# Designing a nanobody against a MarR family regulator

The target is a MarR family transcriptional regulator from Alteromonadales, or possibly one domain of it. The binder is a nanobody of 113 residues.

Target sequence: MNIKNIHTILNIIIDFKLTTTEISIFQDALLLSQSRNDFSLNRHHLRFKSGEVTQQAISKSISNLEKKGLLIQIGKHGNQIQHKLCEGVFNVQ

Starting nanobody: DVQLVESGGGLVQPGGSLRLSCAASESIIKDHNLAWYRQGPGEQRELVAVITIGGFTDYADSVKGRFTISRDNAKNMVYLLMSNLRPEDTAVYYCNRNWQDPWGQGTQVTVSS

A model of the two together, with the target as the first chain:
């Protein structure tokens, strides 16, 4: 995964109007993407503290990131939905 | 409910080209992220290309530089232009909104000499 500079990441957060929960998930997705192109966003892959965010809020935020086009469902591995970040978003348009 | 119908598949020689089309039953292409997926024999369905509402694109590594996804909002169509086709591109190709049921019947692409 080709990680973009901080200006690109900040512009994405602002332009896509990410909520705080969406930003946290986006940051976790960025970290996961450093080691692999495909990843799962299950609770144990996310760095929320115990009791910080409900599973319902996580699921809604993932759905919103998908609708915004930042997360793309690429398939399943067993029962786990696999995602990637949309690389085109990180290239200037 | 939106129905997406795939077409344009066929038999083609290695190195050849095809353009797949995805028609929506309603005027909704402009309001959704659209993607092409494919499923080869004995394989799991995989992402090929995506185009977002904002016009951003992404591709599977195996097709980068050879395939181009595009959208024509006026015609309510999404296309996949496939160039320099290889036998491993043989699959049923599906158009879908972010891996959501129901799936269309797909369109078969066979790359063989």
């Amino acid at each position: 995964m080709n990680i973009k500079n901080i200006h690109t990441i900040l512009n994405i957060i602002i332009d896509f109007k990410l909520t705080t929960t969406e930003i946290s998930i986006f940051q976790d997705a960025l970290l996961l993407s450093q080691s692999r192109n495909d990843f799962s966003l299950n609770r144990h892959h996310l760095r929320f503290k115990s009791g910080e965010v409900t599973q319902q809020a996580i699921s809604k935020s993932i759905s919103n990131l998908e609708k915004k086009g930042l997360l793309i469902q690429i398939g399943k591995h067993g029962n786990q939905i696999q995602h990637k970040l949309c690389e085109g978003v990180f290239n200037v348009q | 409910d939106v129905q997406l119908v795939e077409s344009g598949g066929g038999l083609v020689q290695p190195g050849g080209s095809l353009r797949l089309s995805c028609a929506a039953s309603e005027s909704i292409i402009k309001d959704h992220n659209l993607a092409w997926y494919r499923q080869g024999p004995g394989e799991q369905r995989e992402l090929v290309a995506v185009i977002t509402i904002g016009g951003f694109t992404d591709y599977a590594d195996s097709v980068k530089g050879r395939f181009t996804i595009s959208r024509d909002n006026a015609k309510n169509m999404v296309y996949l232009l496939m160039s320099n086709l290889r036998p491993e591109d043989t699959a049923v190709y599906y158009c879908n909104r972010n891996w959501q049921d129901p799936w269309g019947q797909g369109t078969q692409v066979t790359v063989s000499s």

The site includes the target's helical residues Asp15, Phe16, Glu66 to Lys68 and Glu87 to Val89, along with strand residues Ile72 to Lys76, Ile81 and Lys84. Numbering runs sequentially along each chain, without an antibody numbering scheme.

All structures and outcomes here come from a structural model and remain unverified by experiment. Each step mutates the best design so far and is compared with it.

## Step 1: I53F/G54R

What happens when two neighboring CDR2 residues grow larger?

Prediction: I53F/G54R is favored by the calculation and is carried forward. Ile53 only grazes the target's Lys67, whereas Phe53 rests against Lys68. Gly54 has no lasting contact, but Arg54 reaches the target's Phe16 and hydrogen-bonds to the backbone of Asp15. The longer side chains plausibly widen the interface, though their shares cannot be separated.

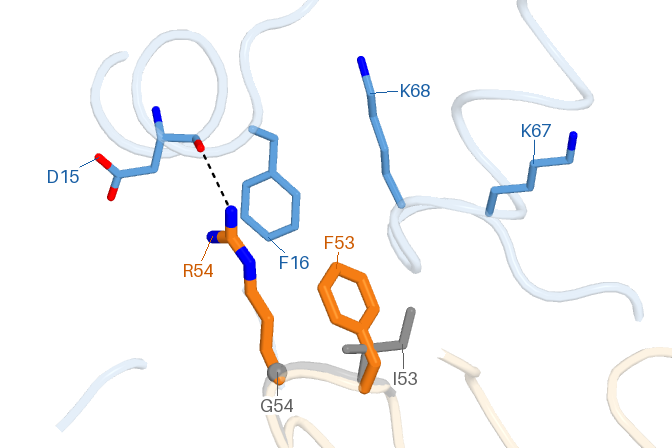
I53F/G54R near Asp15, Phe16, Lys67 and Lys68, with old side chains gray, new ones orange and target residues blue. In every panel, a dashed line is a polar contact in that particular model; only those that persist from model to model count as bonds in the text.

## Step 2: F56W/W99H

What if an aromatic ring grows in CDR2 while another shrinks in CDR3?

Prediction: F56W/W99H is predicted to diminish binding and is set aside. Trp56 covers the same target residues as Phe56: Phe16, Gly88, Val89 and Val92. His99 still touches Gln73 and Gly75 but loses Trp99's packing on Ile74 and Lys76 and its backbone hydrogen bond to Gln73. Thinner coverage of this strand may be the cost, even though the binder's Asn98 gains a hydrogen bond to Glu66.

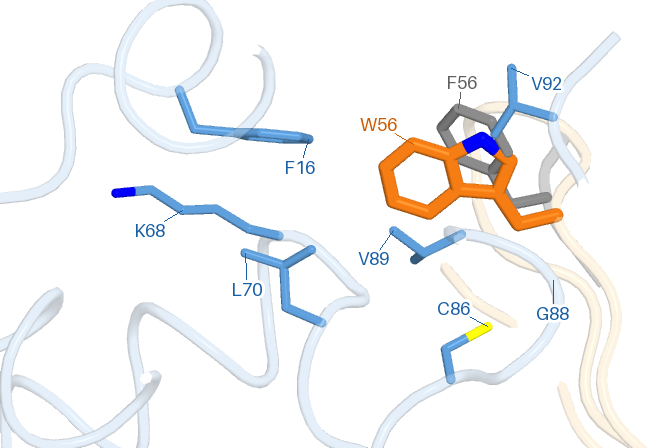
F56W beside the target's Phe16, Gly88, Val89 and Val92.

## Step 3: F53P/D58G

How does CDR2 respond to a proline and a glycine?

Prediction: The calculation strongly disfavors F53P/D58G, and it is dropped. The model cannot place this variant reliably. Besides Phe53's contact with the target's Lys68, the mutations remove the Asp58 side chain, which forms a salt bridge with Lys84, hydrogen-bonds to the Glu87 backbone and lies against Cys86. Either those losses or altered backbone flexibility could be responsible.

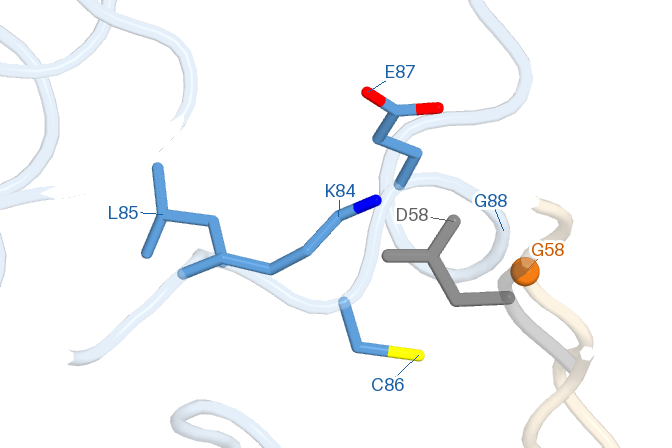
D58G beside the target's Lys84, Cys86 and Glu87.

## Step 4: R54K

Does it matter which basic residue occupies CDR2 position 54?

Prediction: R54K leaves computed binding about the same, so Arg54 stays. Lysine keeps the packing on the target's Phe16 but lacks the hydrogen bond to the Asp15 backbone. In CDR3, Asn98 gains bonds to Glu66 and Gln73 while Trp99 loses its bond to Gln73. A long, positive side chain of either kind seems to serve.

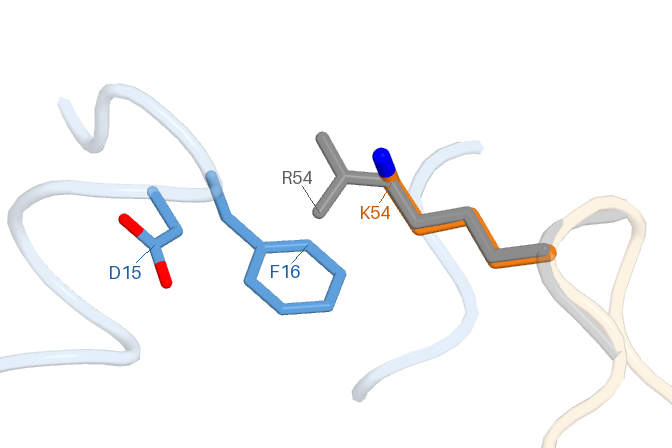
R54K next to the target's Asp15 and Phe16.

## Step 5: T57P

What does proline do at CDR2 position 57?

Prediction: T57P is disfavored by the calculation and is not kept. Both threonine and proline make a backbone-to-backbone hydrogen bond with the target's Gly88, so the contacts do not explain the decline. Proline's ring may strain the local backbone.

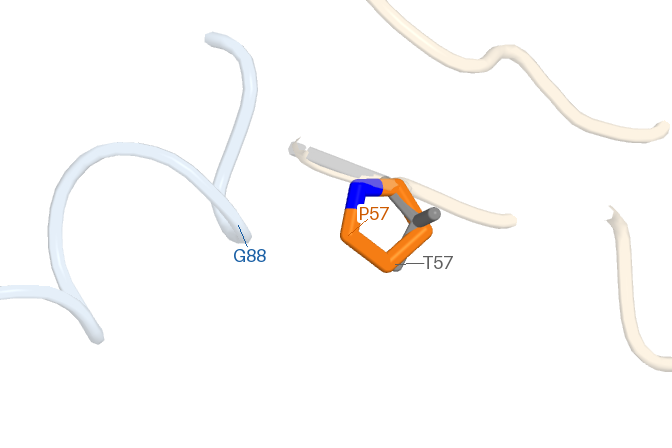
T57P next to the target's Gly88.

## Step 6: N33D/V50W/R54D/F56W

What follows from adding two acids and two tryptophans across CDR1 and CDR2?

Prediction: N33D/V50W/R54D/F56W is predicted to diminish binding sharply and is discarded. No dependable pose emerges, so explanations are tentative. Asn33 donates hydrogen bonds to the backbone of the target's Glu66 and Lys67, which a charged aspartate cannot do. Asp54 would bring negative charge toward Asp15, and the tryptophans could crowd the surfaces around Ile72 and Val89.

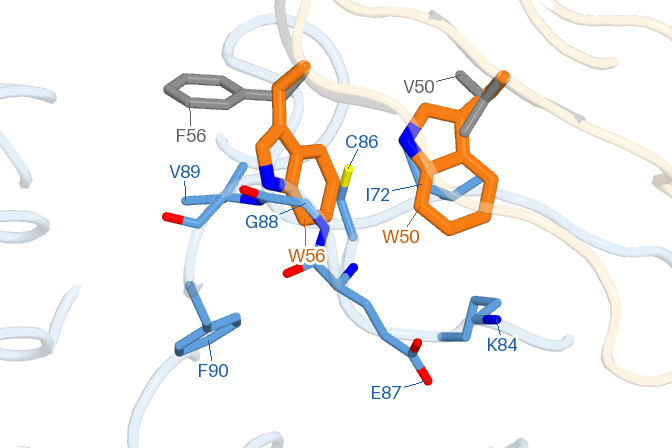
F56W and V50W near the target's Ile72, Gly88 and Val89, with the variant laid onto the earlier design's pose.

## Step 7: N33F

What if CDR1 trades an amide for an aromatic ring?

Prediction: N33F is heavily disfavored, and Asn33 remains. This mutation alone leaves the model without a trustworthy complex. Phenylalanine is bulkier and cannot reproduce the hydrogen bonds to the target's Glu66 and Lys67 backbone, suggesting that this spot needs a compact donor.

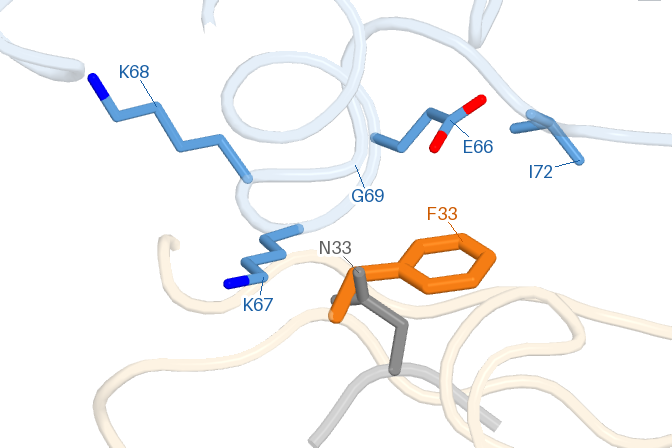
N33F facing the target's Glu66, Lys67 and Lys68.

## Step 8: F53Y/R54W

How do tyrosine and tryptophan fare side by side in CDR2?

Prediction: F53Y/R54W is predicted to diminish binding greatly and is not adopted. Its placement is uncertain. Tyrosine adds a hydroxyl to the ring that lay on the target's Lys68, while tryptophan replaces a flexible, positive side chain near Asp15 and Phe16 with a rigid, neutral one. The latter is the bigger chemical change, but neither is tested alone.

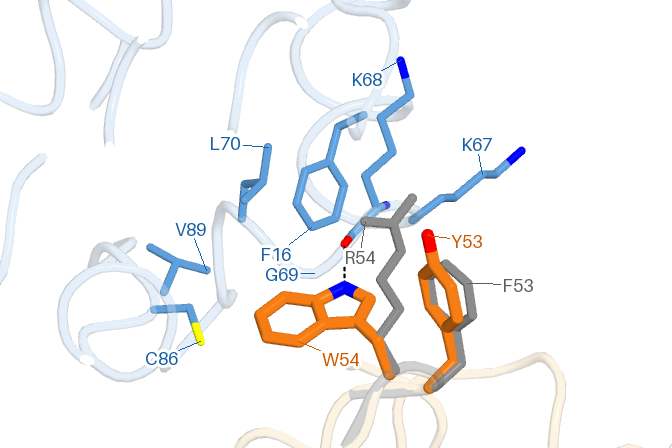
R54W and F53Y near the target's Phe16, Lys67 and Lys68.

## Step 9: N33H/F56Y

What about polar rings at CDR1 position 33 and CDR2 position 56?

Prediction: The calculation disfavors N33H/F56Y by a wide margin, leaving the best design so far unchanged. The model finds no convincing arrangement. Histidine can donate a hydrogen bond, but its ring may not fit where Asn33 meets the target's Glu66 and Lys67. Tyr56 adds a hydroxyl near Phe16 and Val89, and this step cannot separate the two effects.

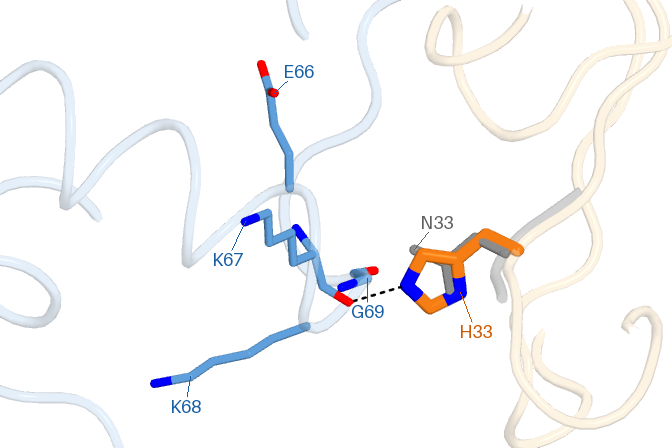
N33H facing the target's Glu66, Lys67 and Lys68.

## Step 10: V50A

What happens when CDR2 position 50 shrinks?

Prediction: V50A is predicted to boost binding and joins the best design so far. Alanine still touches the target's Ile72, as valine did, and the binder's Asp58 now packs against Ile72 too. The smaller side chain may let the surfaces settle closer.

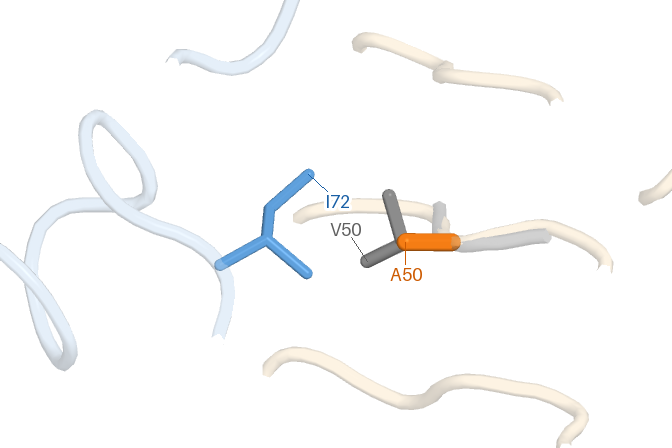
V50A against the target's Ile72.

## Step 11: F56Y

What does a hydroxyl on the position 56 ring do by itself?

Prediction: F56Y makes little difference to the calculation, so Phe56 is retained. Both rings lie on the target's Phe16, Gly88 and Val89, and the hydroxyl finds no partner. This tolerance points to N33H as the likelier cause of the decline in step 9.

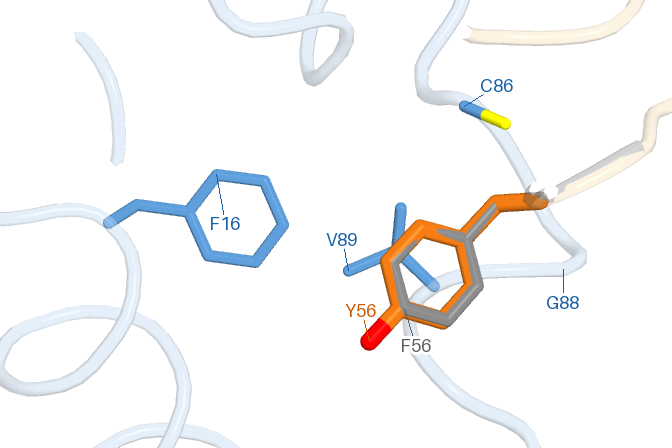
F56Y beside the target's Phe16, Gly88 and Val89.

## Step 12: F53R/F56Y/N98K/Q100E

How does a tyrosine fare together with three new charges in CDR2 and CDR3?

Prediction: F53R/F56Y/N98K/Q100E is favored and becomes the best design so far. Arg53 gives up Phe53's contact with the target's Lys68 and finds no stable replacement. Tyr56 adds Val92 to the ring's contacts, and Lys98 packs on Gln73 as Asn98 did. Glu100 keeps Gln100's packing and hydrogen bond with Gln73, adds a bond from its own backbone, and reaches Ile81. A closer hold on the strands may help, but no single mutation can be credited.

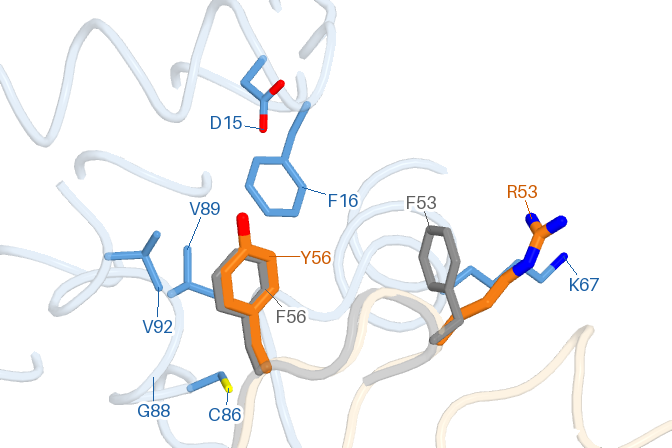
F56Y and F53R near the target's Phe16, Lys67, Val89 and Val92.

## Step 13: R54Y/D58G/W99Q/E100D

What if position 54 turns aromatic while positions 58, 99 and 100 get smaller?

Prediction: R54Y/D58G/W99Q/E100D is predicted to diminish binding severely and is abandoned. The pose becomes unreliable. In the best design so far, Arg54 and Asp58 form salt bridges with the target's Asp15 and Lys84, and neither replacement can. Gln99 offers less surface to the Gln73 to Gly75 strand, and Asp100 has less reach toward Ile81. Several losses may add up.

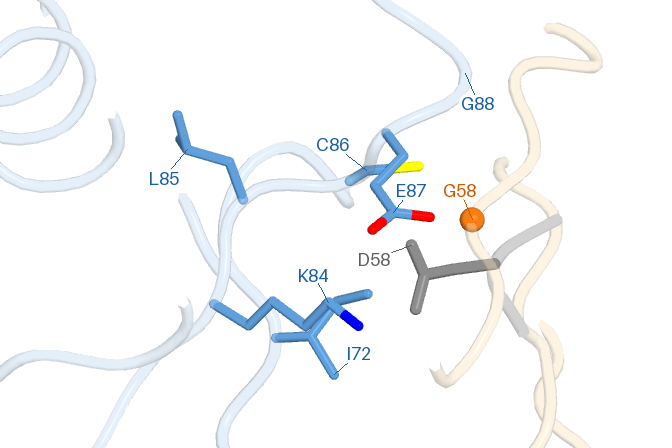
D58G near the target's Ile72, Lys84, Cys86 and Glu87.

## Step 14: R54S/Y56I/T57S/D58E

How does CDR2 respond to three smaller side chains and a longer acid?

Prediction: The calculation strongly disfavors R54S/Y56I/T57S/D58E, so it goes no further. Ser54 loses the target's Asp15 and Phe16, Ile56 keeps Gly88, Val89 and Val92 but misses Phe16, and Ser57 loses the backbone bond to Gly88. Glu58 preserves the Lys84 salt bridge.

Elsewhere, the binder's Tyr37 and Leu47 gain contacts with Ile74, and Tyr59 with Lys84, while Thr52 leaves Gly69, Lys64 loses its salt bridge with Glu87, and Glu100 loses its backbone bond to Gln73. The binder appears to shift, and releasing Asp15 and Phe16 may be part of the cost.

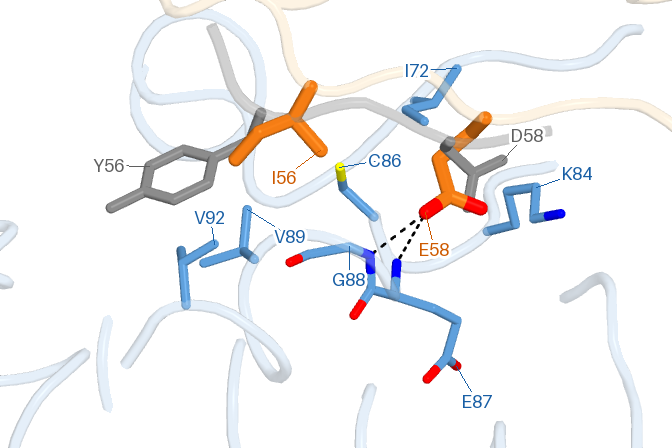
D58E and Y56I near the target's Lys84, Glu87, Gly88 and Val89.

## Step 15: N33H/Y56R

What if histidine at position 33 is paired with arginine at position 56?

Prediction: N33H/Y56R is predicted to diminish binding steeply and is left behind. The model cannot settle on a complex. His33 again replaces the amide that bonds to the target's Glu66 and Lys67, and Arg56 puts charge on the nonpolar patch around Phe16 and Val89. Given step 9, histidine may suffice to explain the result, so arginine's effect is unclear.

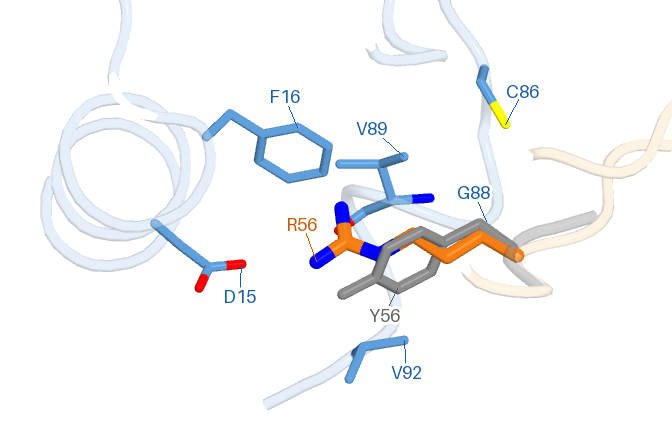
Y56R near the target's Phe16, Val89 and Val92, with the variant laid onto the earlier design's pose.

## Step 16: K98H

What does histidine do at CDR3 position 98?

Prediction: K98H is strongly disfavored, and Lys98 stays. Lysine simply packs on the target's Gln73, whereas histidine hydrogen-bonds to Gln73 and Glu66 and packs on Glu66. The binder's Tyr59 also gains a backbone bond to Lys84. However, Trp99 and Glu100 lose their hydrogen bonds to Gln73, suggesting that histidine makes its own contacts at its neighbors' expense.

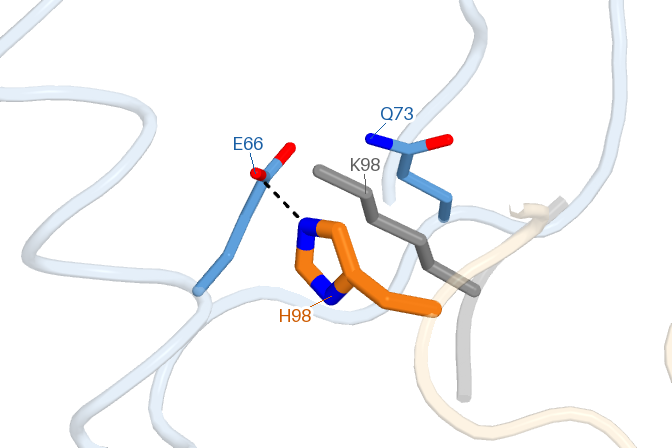
K98H beside the target's Glu66 and Gln73.

## Step 17: T52S/R54H/T57Y/W99H

What comes of three CDR2 mutations combined with histidine at position 99?

Prediction: T52S/R54H/T57Y/W99H is predicted to diminish binding substantially and is not retained. No credible pose is found. Ser52 trims the residue lying on the target's Gly69, and His54, shorter and mostly neutral, is unlikely to keep the Asp15 salt bridge. Tyr57 adds bulk near Gly88, while His99 offers the strand less surface, as in step 2. The individual effects are unresolved.

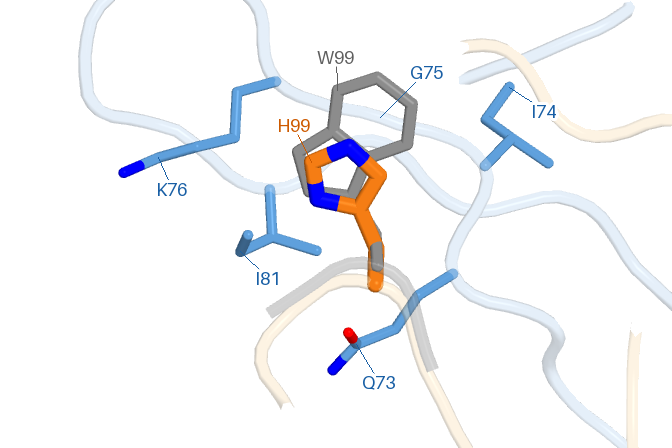
W99H along the target's Gln73, Ile74 and Gly75.

## The final design

The best design overall comes from step 12 and carries V50A/I53R/G54R/F56Y/N98K/Q100E relative to the start. The calculation favors it by a large margin over the starting nanobody, and its modelled interface is confident.

Final nanobody: DVQLVESGGGLVQPGGSLRLSCAASESIIKDHNLAWYRQGPGEQRELVAAITRRGYTDYADSVKGRFTISRDNAKNMVYLLMSNLRPEDTAVYYCNRKWEDPWGQGTQVTVSS

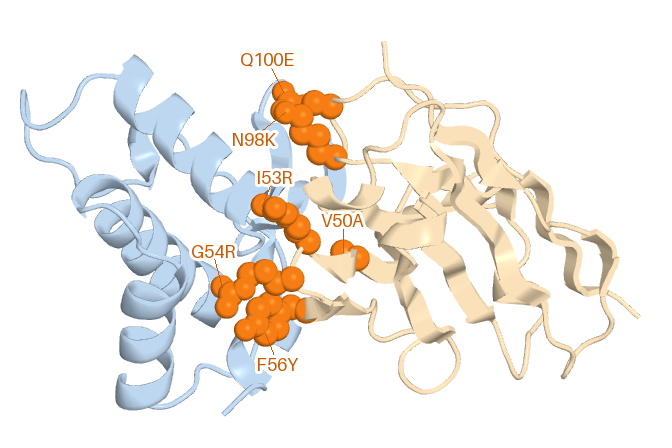
The whole final complex, with the target pale blue, the binder pale orange and side chains that differ from the start as orange spheres.

## What this target wants from a binder

In CDR1, the predictions favor Asn33, a compact donor to the backbone of the target's Glu66 and Lys67.

In CDR2, they favor a small residue at 50 against the target's Ile72, arginine or lysine at 54 near Asp15 and Phe16, and phenylalanine or tyrosine at 56 over Phe16, Gly88 and Val89. Thr52 rests on Gly69, Thr57 pairs with the Gly88 backbone, and Asp58 supplies an acid for Lys84. Position 53 needs no lasting contact.

In CDR3, they favor Lys98, a broad Trp99 and Glu100 gathered around the target's Gln73. The framework's Tyr37 and Leu47 hold the same strand, while Lys64 pairs with Glu87.

The predictions argue most directly against phenylalanine at 33, proline at 57 and histidine at 98, each tested alone. Combined mutations also suggest avoiding histidine at 33, losing the positive charge at 54 or the acid at 58, and shrinking Trp99.